The binder covers a patch of short strands and connecting loops on a type II secretory pathway component from Stutzerimonas stutzeri. The surface mixes hydrophobic side chains, charged groups and exposed backbone.

Target sequence: MTAAVERQAPATLHLQAIFRGAQSARAVLNGQSLRVGDTLADARVLAINTNSVLIERDGQQQTLRLVAPIITPSQVRP

Starting nanobody: QVQLQESGGGLVQAGGSLRLSCAASGSTFSRRYAGWYRQAPGKEREFVAAINSKGNTNYADSVKGRFTISRDNAKNTVYLQMNSLKPEDTAVYYCAVLGRRPSDDNYWGQGTQVTVSS

This is the structural model for those sequences.
């Protein structure tokens, strides 16, 4: 197969923020607010933890971590 | 709508085994991710295992090698076989079925208690 690939194969996902409500959580990946189960760039969010997000892409699990200095989060807004 | 019913929880001694089942009602179960999450008192809900529509599985590091997720699409059921149980596995276990599209709802079960005594 010789077709040009429009999608860049190693699209890097950056975890920018985590917001946790009492009943829900959201993570900002590449500027997009996602909940558990949402997809972005062929990655599916499996879990949103205190300082990290677990994704699955092509059957491979990857943990994304907040890379900026972490002020210890105690509560994330909904 | 998808409704989820967990079963198989209970009290078990450390080193023992349990098998959790989650029966789903709804027309699109076979095309969705399904998973297990757990929450111990005073802790955040945490990911345990997931299985996609093609049968690919993902596990939390804390359960790899001890737990096995599987699905039976004909019965609209997802299972969690839990072996070599530890007191740290004590939690309410929730079944989840994840939406196919960003606009779809995720569905969660009521939870089933698993208690592992030493």
């Amino acid at each position: 197969m010789t077709a040009a690939v429009e999608r860049q194969a190693p699209a890097t996902l950056h975890l920018q923020a985590i917001f946790r409500g009492a009943q829900s959580a959201r993570a900002v990946l590449n500027g997009q607010s996602l909940r558990v189960g949402d997809t972005l760039a062929d990655a599916r969010v499996l879990a949103i933890n205190t300082n990290s997000v677990l994704i699955e892409r092509d059957g491979q699990q990857q943990t994304l971590r907040l890379v900026a200095p972490i002020i210890t989060p105690s509560q994330v807004r909904p | 709508q998808v409704q989820l019913q967990e079963s198989g929880g209970g009290l078990v001694q450390a080193g023992g085994s349990l098998r959790l089942s989650c029966a789903a009602s709804g027309s699109t179960f076979s095309r969705r991710y399904a998973g297990w999450y757990r929450q111990a008192p005073g802790k955040e809900r945490e990911f345990v295992a997931a299985i996609n529509s093609k049968g690919n599985t993902n596990y939390a590091d804390s359960v790899k090698g001890r737990f096995t997720i599987s699905r039976d699409n004909a019965k609209n059921t997802v299972y969690l076989q839990m072996n070599s149980l530890k007191p740290e596995d004590t939690a309410v276990y929730y079944c989840a079925v994840l939406g196919r599209r960003p606009s779809d709802d995720n569905y969660w079960g009521q939870g089933t208690q698993v208690t592992v005594s030493s």

Residues are numbered sequentially along each chain, without an antibody numbering scheme. At the start, the binder's framework and CDR2 lie against target Leu46, while CDR3 runs along target Arg35 to Gly37 and reaches Arg44. Every structure and binding verdict here comes from computation rather than measurement. Mutations are always in the binder, and the parent is the best design so far.

## Variant 1: positions 33, 99 and 105

The combination p.Tyr33Glu, p.Gly99Ala and p.Asp105Asn is worth a look, because it impairs predicted binding. In the parent, Tyr33 of CDR1 rests on target Arg44 and Leu46 and hydrogen bonds to Glu56. In CDR3, the Gly99 backbone bonds to target Arg44, and Asp105 grazes Arg35. The variant has no reliable pose. Glu33 might repel target Glu56, but no single mutation can be blamed.

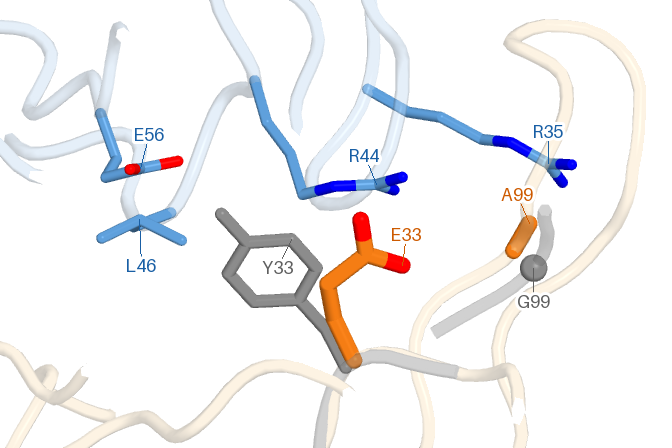
Mutations p.Tyr33Glu and p.Gly99Ala are laid onto the parent's pose near target Arg35, Arg44, Leu46 and Glu56, with old side chains gray, new ones orange and the target blue. Throughout, dashed lines are the polar contacts of just the one model drawn; some don't hold up in repeat predictions, and the text doesn't count them.

## Variant 2: position 56

For p.Asn56Thr, the affinity prediction is flat. Neither side chain at this CDR2 position holds a steady target contact, which probably explains the tolerance. The parent stays.

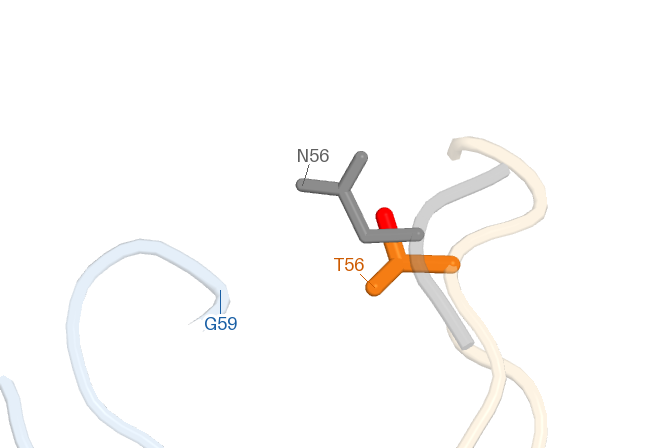
Mutation p.Asn56Thr is shown near target Gly59.

## Variant 3: position 98

With p.Leu98Phe, predicted affinity increases relative to the parent. Leu98 in CDR3 lies against target Val36 and Gly37, and phenylalanine keeps both while reaching Arg44. A flat ring plausibly suits the backbone that glycine leaves exposed and the long arginine side chain. This variant becomes the parent.

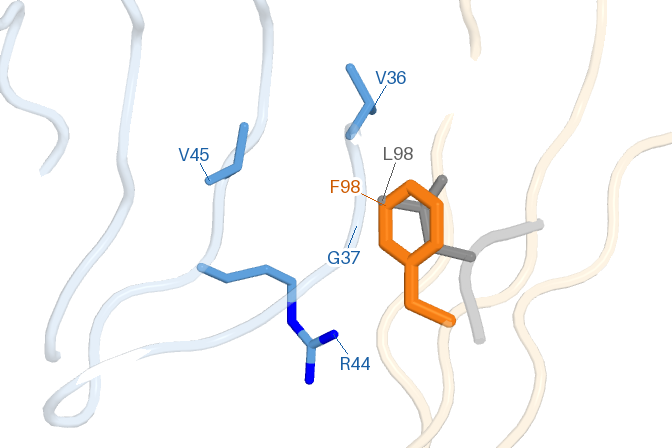
Mutation p.Leu98Phe is shown with target Val36, Gly37, Arg44 and Val45.

## Variant 4: positions 33 and 102

Under p.Tyr33Met and p.Pro102Arg, modelled affinity goes up sharply. Met33 retains tyrosine's packing on target Arg44, Leu46 and Glu56 but gives up the hydrogen bond to Glu56. In CDR3, Pro102 only brushes target Thr39, whereas Arg102 hydrogen bonds to Gln32, leans on Leu34 and bonds to Thr39 through its backbone. Either mutation could drive the gain, and both are carried forward.

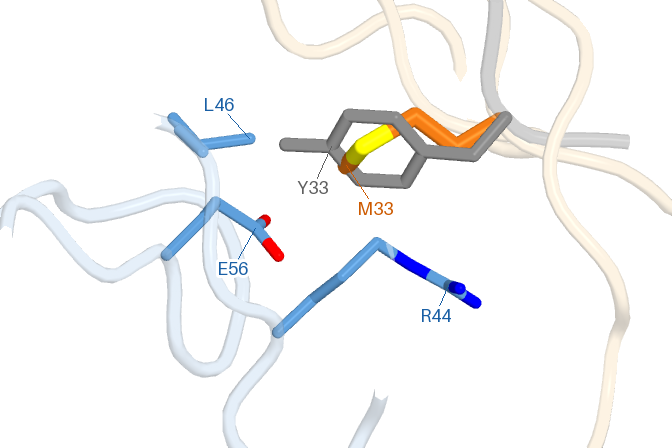
Mutation p.Tyr33Met is shown with target Arg44, Leu46 and Glu56.

## Variant 5: position 98

As for p.Phe98Trp, the binder is predicted to bind much worse. Tryptophan still meets target Gly37 and Arg44 but loses Val36. Binder Asn52 also loses its bond to target Glu56, and binder Arg102 lets go of Leu34 and Thr39. The larger ring may not fit without disturbing its neighbors.

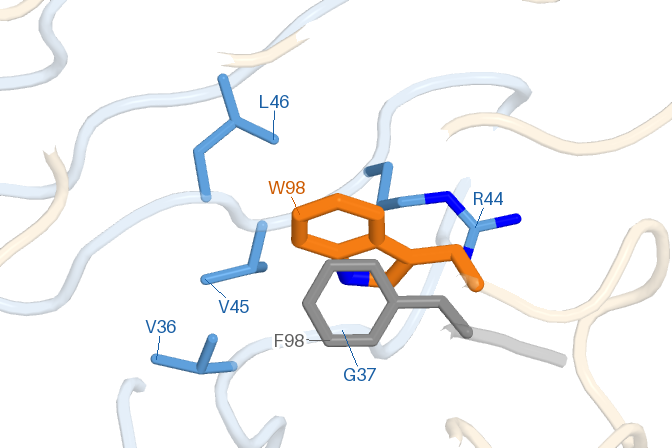
Mutation p.Phe98Trp is shown with target Val36, Gly37, Arg44, Val45 and Leu46.

## Variant 6: positions 98 and 99

The pair p.Phe98Ile and p.Gly99Leu deserves attention, because it severely impairs predicted binding. It replaces the ring on target Val36, Gly37 and Arg44, and adds bulk where the binder's backbone bonds to Arg44. Either could be costly, and no trustworthy pose emerges to tell them apart.

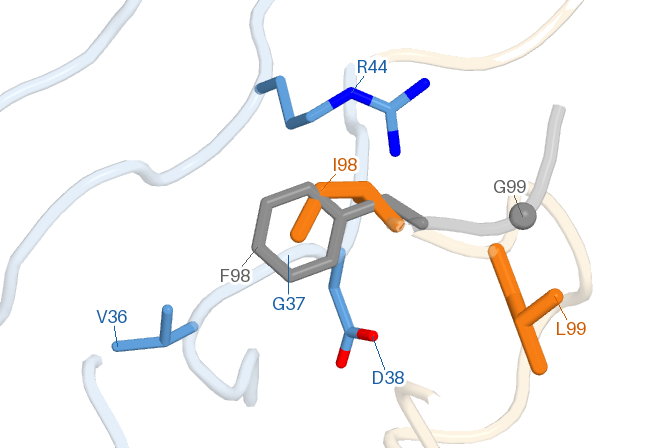
Mutations p.Phe98Ile and p.Gly99Leu are laid onto the parent's pose near target Val36, Gly37, Asp38 and Arg44.

## Variant 7: position 98

For p.Phe98Ser, the affinity prediction is far down. The complex cannot be modelled with confidence. Small, polar serine presumably leaves bare the surface that phenylalanine covers, from target Val36 and Gly37 to Arg44.

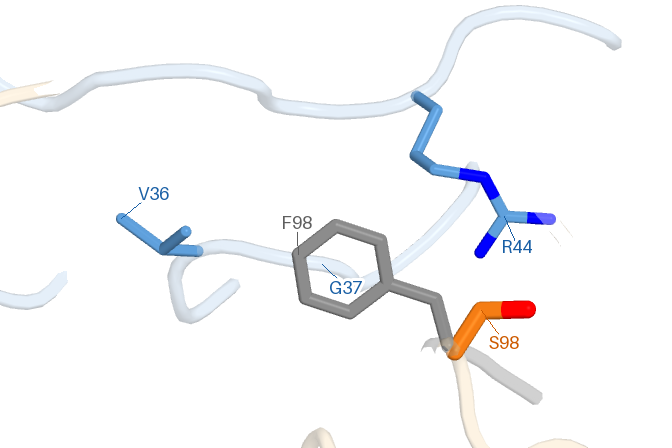
Mutation p.Phe98Ser is laid onto the parent's pose near target Val36, Gly37 and Arg44.

## Variant 8: position 52

With p.Asn52Ser, predicted affinity decreases relative to the parent. Asn52 in CDR2 hydrogen bonds to target Glu56, while serine makes no lasting contact, probably because it is too short.

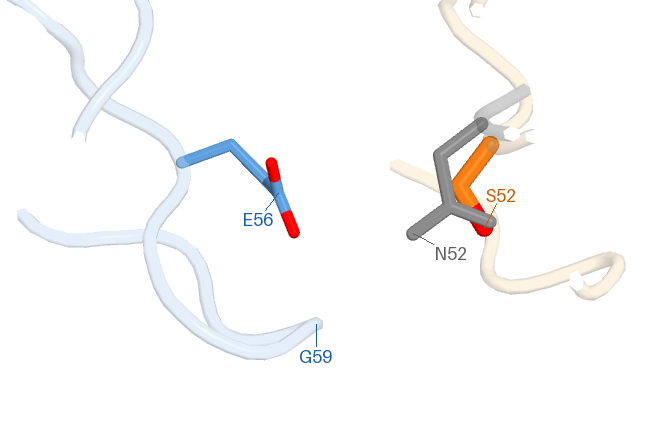
Mutation p.Asn52Ser is shown with target Glu56 and Gly59.

## Variant 9: positions 52 and 106

Under p.Asn52Lys and p.Asn106Tyr, computed affinity drops steeply. Lys52 turns the hydrogen bond with target Glu56 into a salt bridge. In CDR3, however, Asn106 sits on target Gly37 and bonds to Asp38, whereas Tyr106 merely skims Arg35. That loss may outweigh the new charge pair, though lysine could carry its own cost.

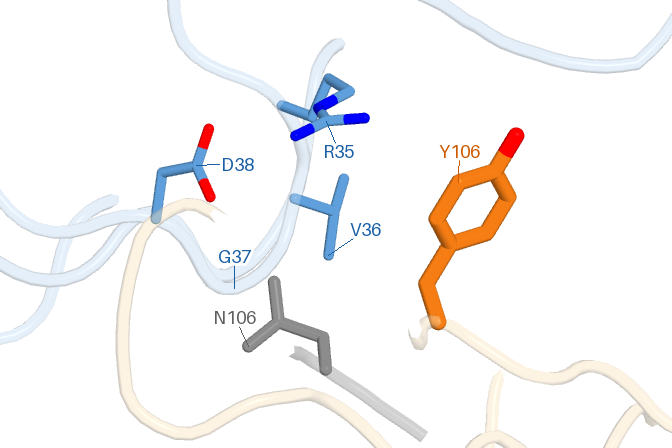
Mutation p.Asn106Tyr is shown with target Arg35, Val36, Gly37 and Asp38.

## Variant 10: positions 52, 98 and 102

As for p.Asn52Met, p.Phe98Val and p.Arg102Lys, the binder ends up binding worse in the prediction. The pose shifts, and Met52 trades the bond to target Glu56 for packing on Arg44. Val98 hardly reaches the target, while Lys102 leaves arginine's partners for target Arg26 and Asp38. With so much moving, the cause stays open.

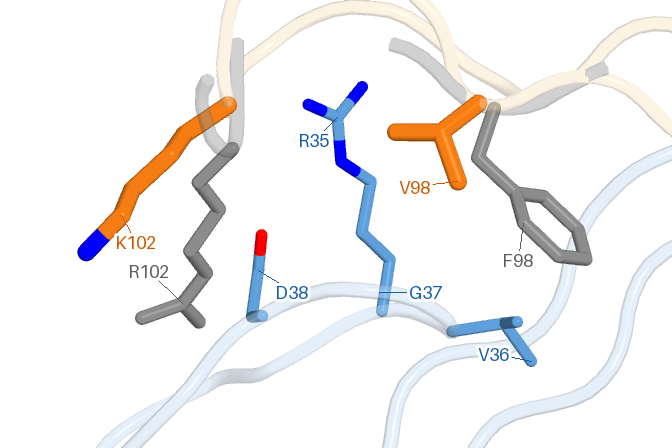
Mutations p.Arg102Lys and p.Phe98Val are shown near target Arg35, Val36, Gly37 and Asp38, with the old binder laid onto the new pose.

## Variant 11: position 106

The mutation p.Asn106Thr merits a look, because it weakens predicted binding. Threonine only grazes target Val36 and Gly37 and loses the hydrogen bond to Asp38. Its short, branched side chain seems to offer nothing in exchange.

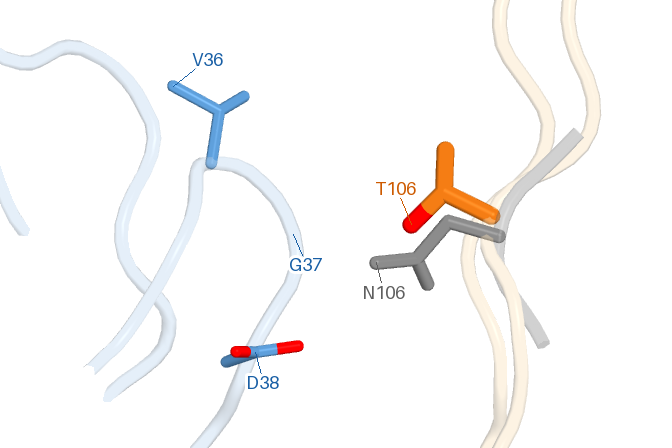
Mutation p.Asn106Thr is shown with target Val36, Gly37 and Asp38.

## Variant 12: positions 99, 100 and 106

For p.Gly99Glu, p.Arg100Leu and p.Asn106Ala, the affinity prediction falls a long way. Glu99 keeps the backbone bond to target Arg44 but forms no salt bridge, and Leu100 stays as peripheral as arginine. Ala106 gives up target Gly37 and Asp38, a plausible but unisolated contributor.

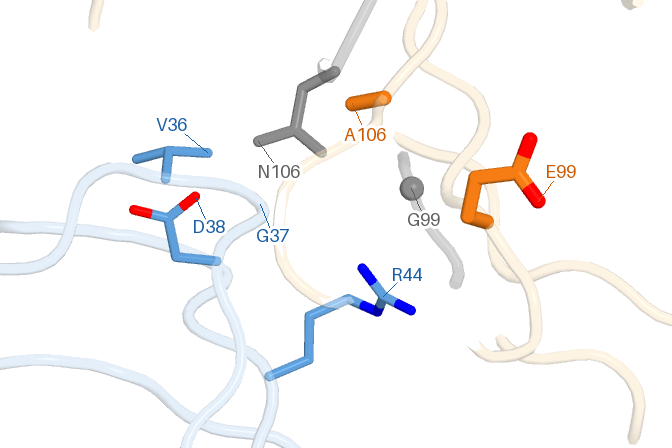
Mutations p.Asn106Ala and p.Gly99Glu are shown with target Val36, Gly37, Asp38 and Arg44.

## Variant 13: position 98

With p.Phe98His, predicted affinity is greatly decreased relative to the parent. No dependable pose is found. Histidine is aromatic but smaller and more polar than phenylalanine, so a ring alone appears insufficient against target Val36, Gly37 and Arg44.

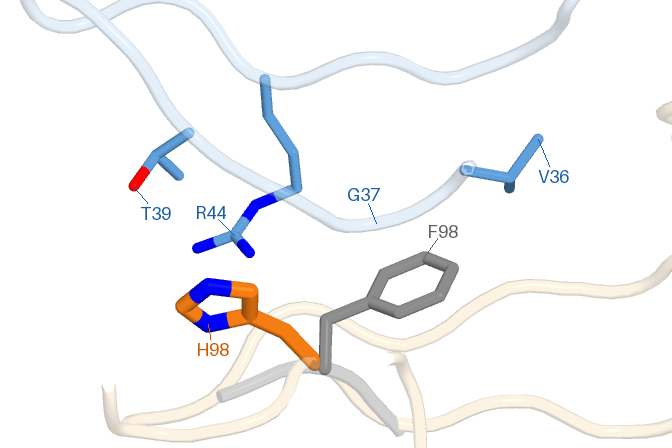
Mutation p.Phe98His is laid onto the parent's pose near target Val36, Gly37, Thr39 and Arg44.

## Variant 14: position 100

Under p.Arg100Tyr, expected affinity holds steady. Both side chains sit at the fringe of target Arg44. Binder Arg102 loses its contacts with target Leu34 and Thr39 at no evident cost, suggesting these are dispensable. The parent is unchanged.

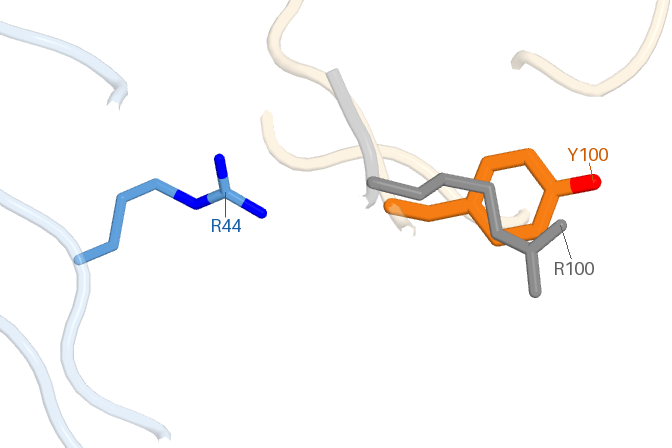
Mutation p.Arg100Tyr is shown with target Arg44.

## Variant 15: position 99

As for p.Gly99Pro, the binder is expected to bind far worse. The backbone bond to target Arg44 survives, but the pose shifts and CDR2 loses contacts with target Leu46, Glu56 and Gly59. CDR3 may need a backbone shape that glycine adopts easily and rigid proline cannot.

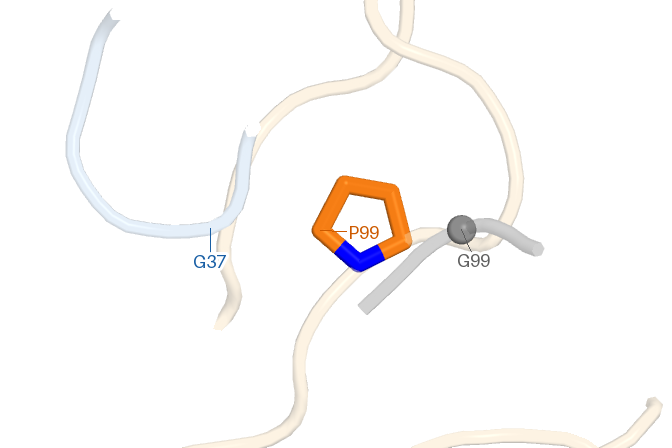
Mutation p.Gly99Pro is shown near target Gly37.

## Variant 16: positions 58 and 101

The pair p.Asn58Gly and p.Arg101Phe is worth examining, because it badly impairs predicted binding. Asn58 in CDR2 nestles against target Leu46 and Gln61, while glycine leaves only a faint touch on Gln61. Position 101 in CDR3 scarcely meets target Thr39 before or after. The lost packing at 58 is the likelier cause, though it is not tested alone.

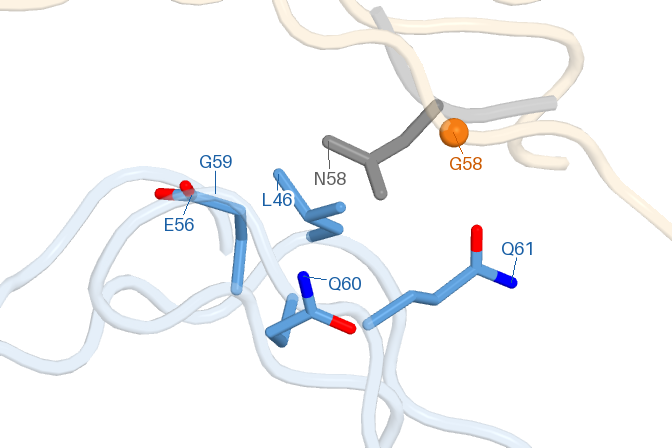
Mutation p.Asn58Gly is shown with target Leu46, Glu56, Gly59, Gln60 and Gln61.

## Variant 17: positions 58, 100 and 106

For p.Asn58Tyr, p.Arg100Trp and p.Asn106Met, the affinity prediction is up. Tyr58 spreads across target Leu46, Glu56, Gly59, Gln60 and Gln61 and hydrogen bonds to Glu56, perhaps replacing the bond that binder Asn52 now loses. Trp100 gains a backbone bond to target Arg44, and Met106 exchanges Gly37 and Asp38 for hydrophobic packing on Val36. The credit cannot be divided, and all three mutations are kept.

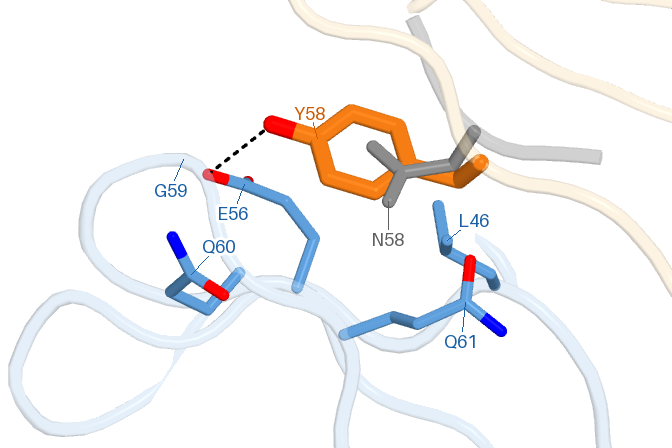
Mutation p.Asn58Tyr is shown with target Leu46, Glu56, Gly59, Gln60 and Gln61.

## What this target wants

Variant 17 is the best design overall, with a confidently modelled interface and predicted binding far better than the start. It carries p.Tyr33Met, p.Asn58Tyr, p.Leu98Phe, p.Arg100Trp, p.Pro102Arg and p.Asn106Met.

Final nanobody: QVQLQESGGGLVQAGGSLRLSCAASGSTFSRRMAGWYRQAPGKEREFVAAINSKGNTYYADSVKGRFTISRDNAKNTVYLQMNSLKPEDTAVYYCAVFGWRRSDDMYWGQGTQVTVSS

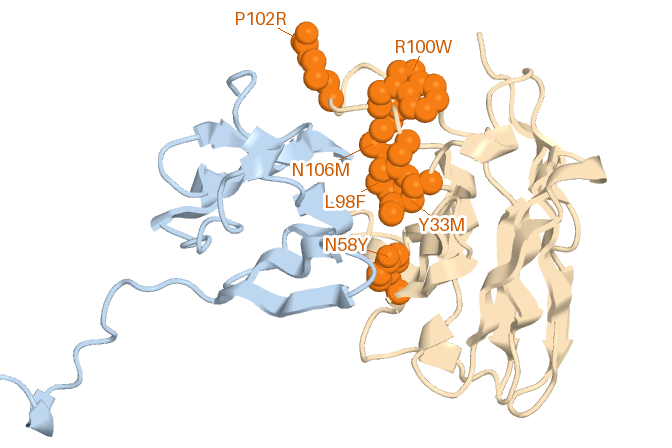
The final complex shows the target in pale blue and the binder in pale orange, with side chains that differ from the start as orange spheres.

The predictions most clearly favor phenylalanine at binder position 98, which ends up against target Gly37, Arg44 and Leu46, followed by glycine at 99. Around target Leu46 and Glu56, they favor hydrophobic cover with a hydrogen bond donor, supplied by binder Phe47, Met33 and Tyr58. Met33, Tyr58, Trp100, Arg102 and Met106 are supported only as parts of combinations.

In the final model, the CDR3 backbone bonds to target Thr39 and Arg44, and binder Ser103 bonds to Asp38. In the framework, Tyr37 bonds to the backbone of target Leu46, and Glu44 pairs with target Arg20. Binder position 106 appears to need real contact, through either asparagine's hydrogen bond or methionine's packing, while 56 and 100 each tolerate the single substitution tried.

The predictions argue against small, polar or oversized residues at 98, proline at 99, and shortening 52 or 58 so that their contacts vanish with nothing to replace them.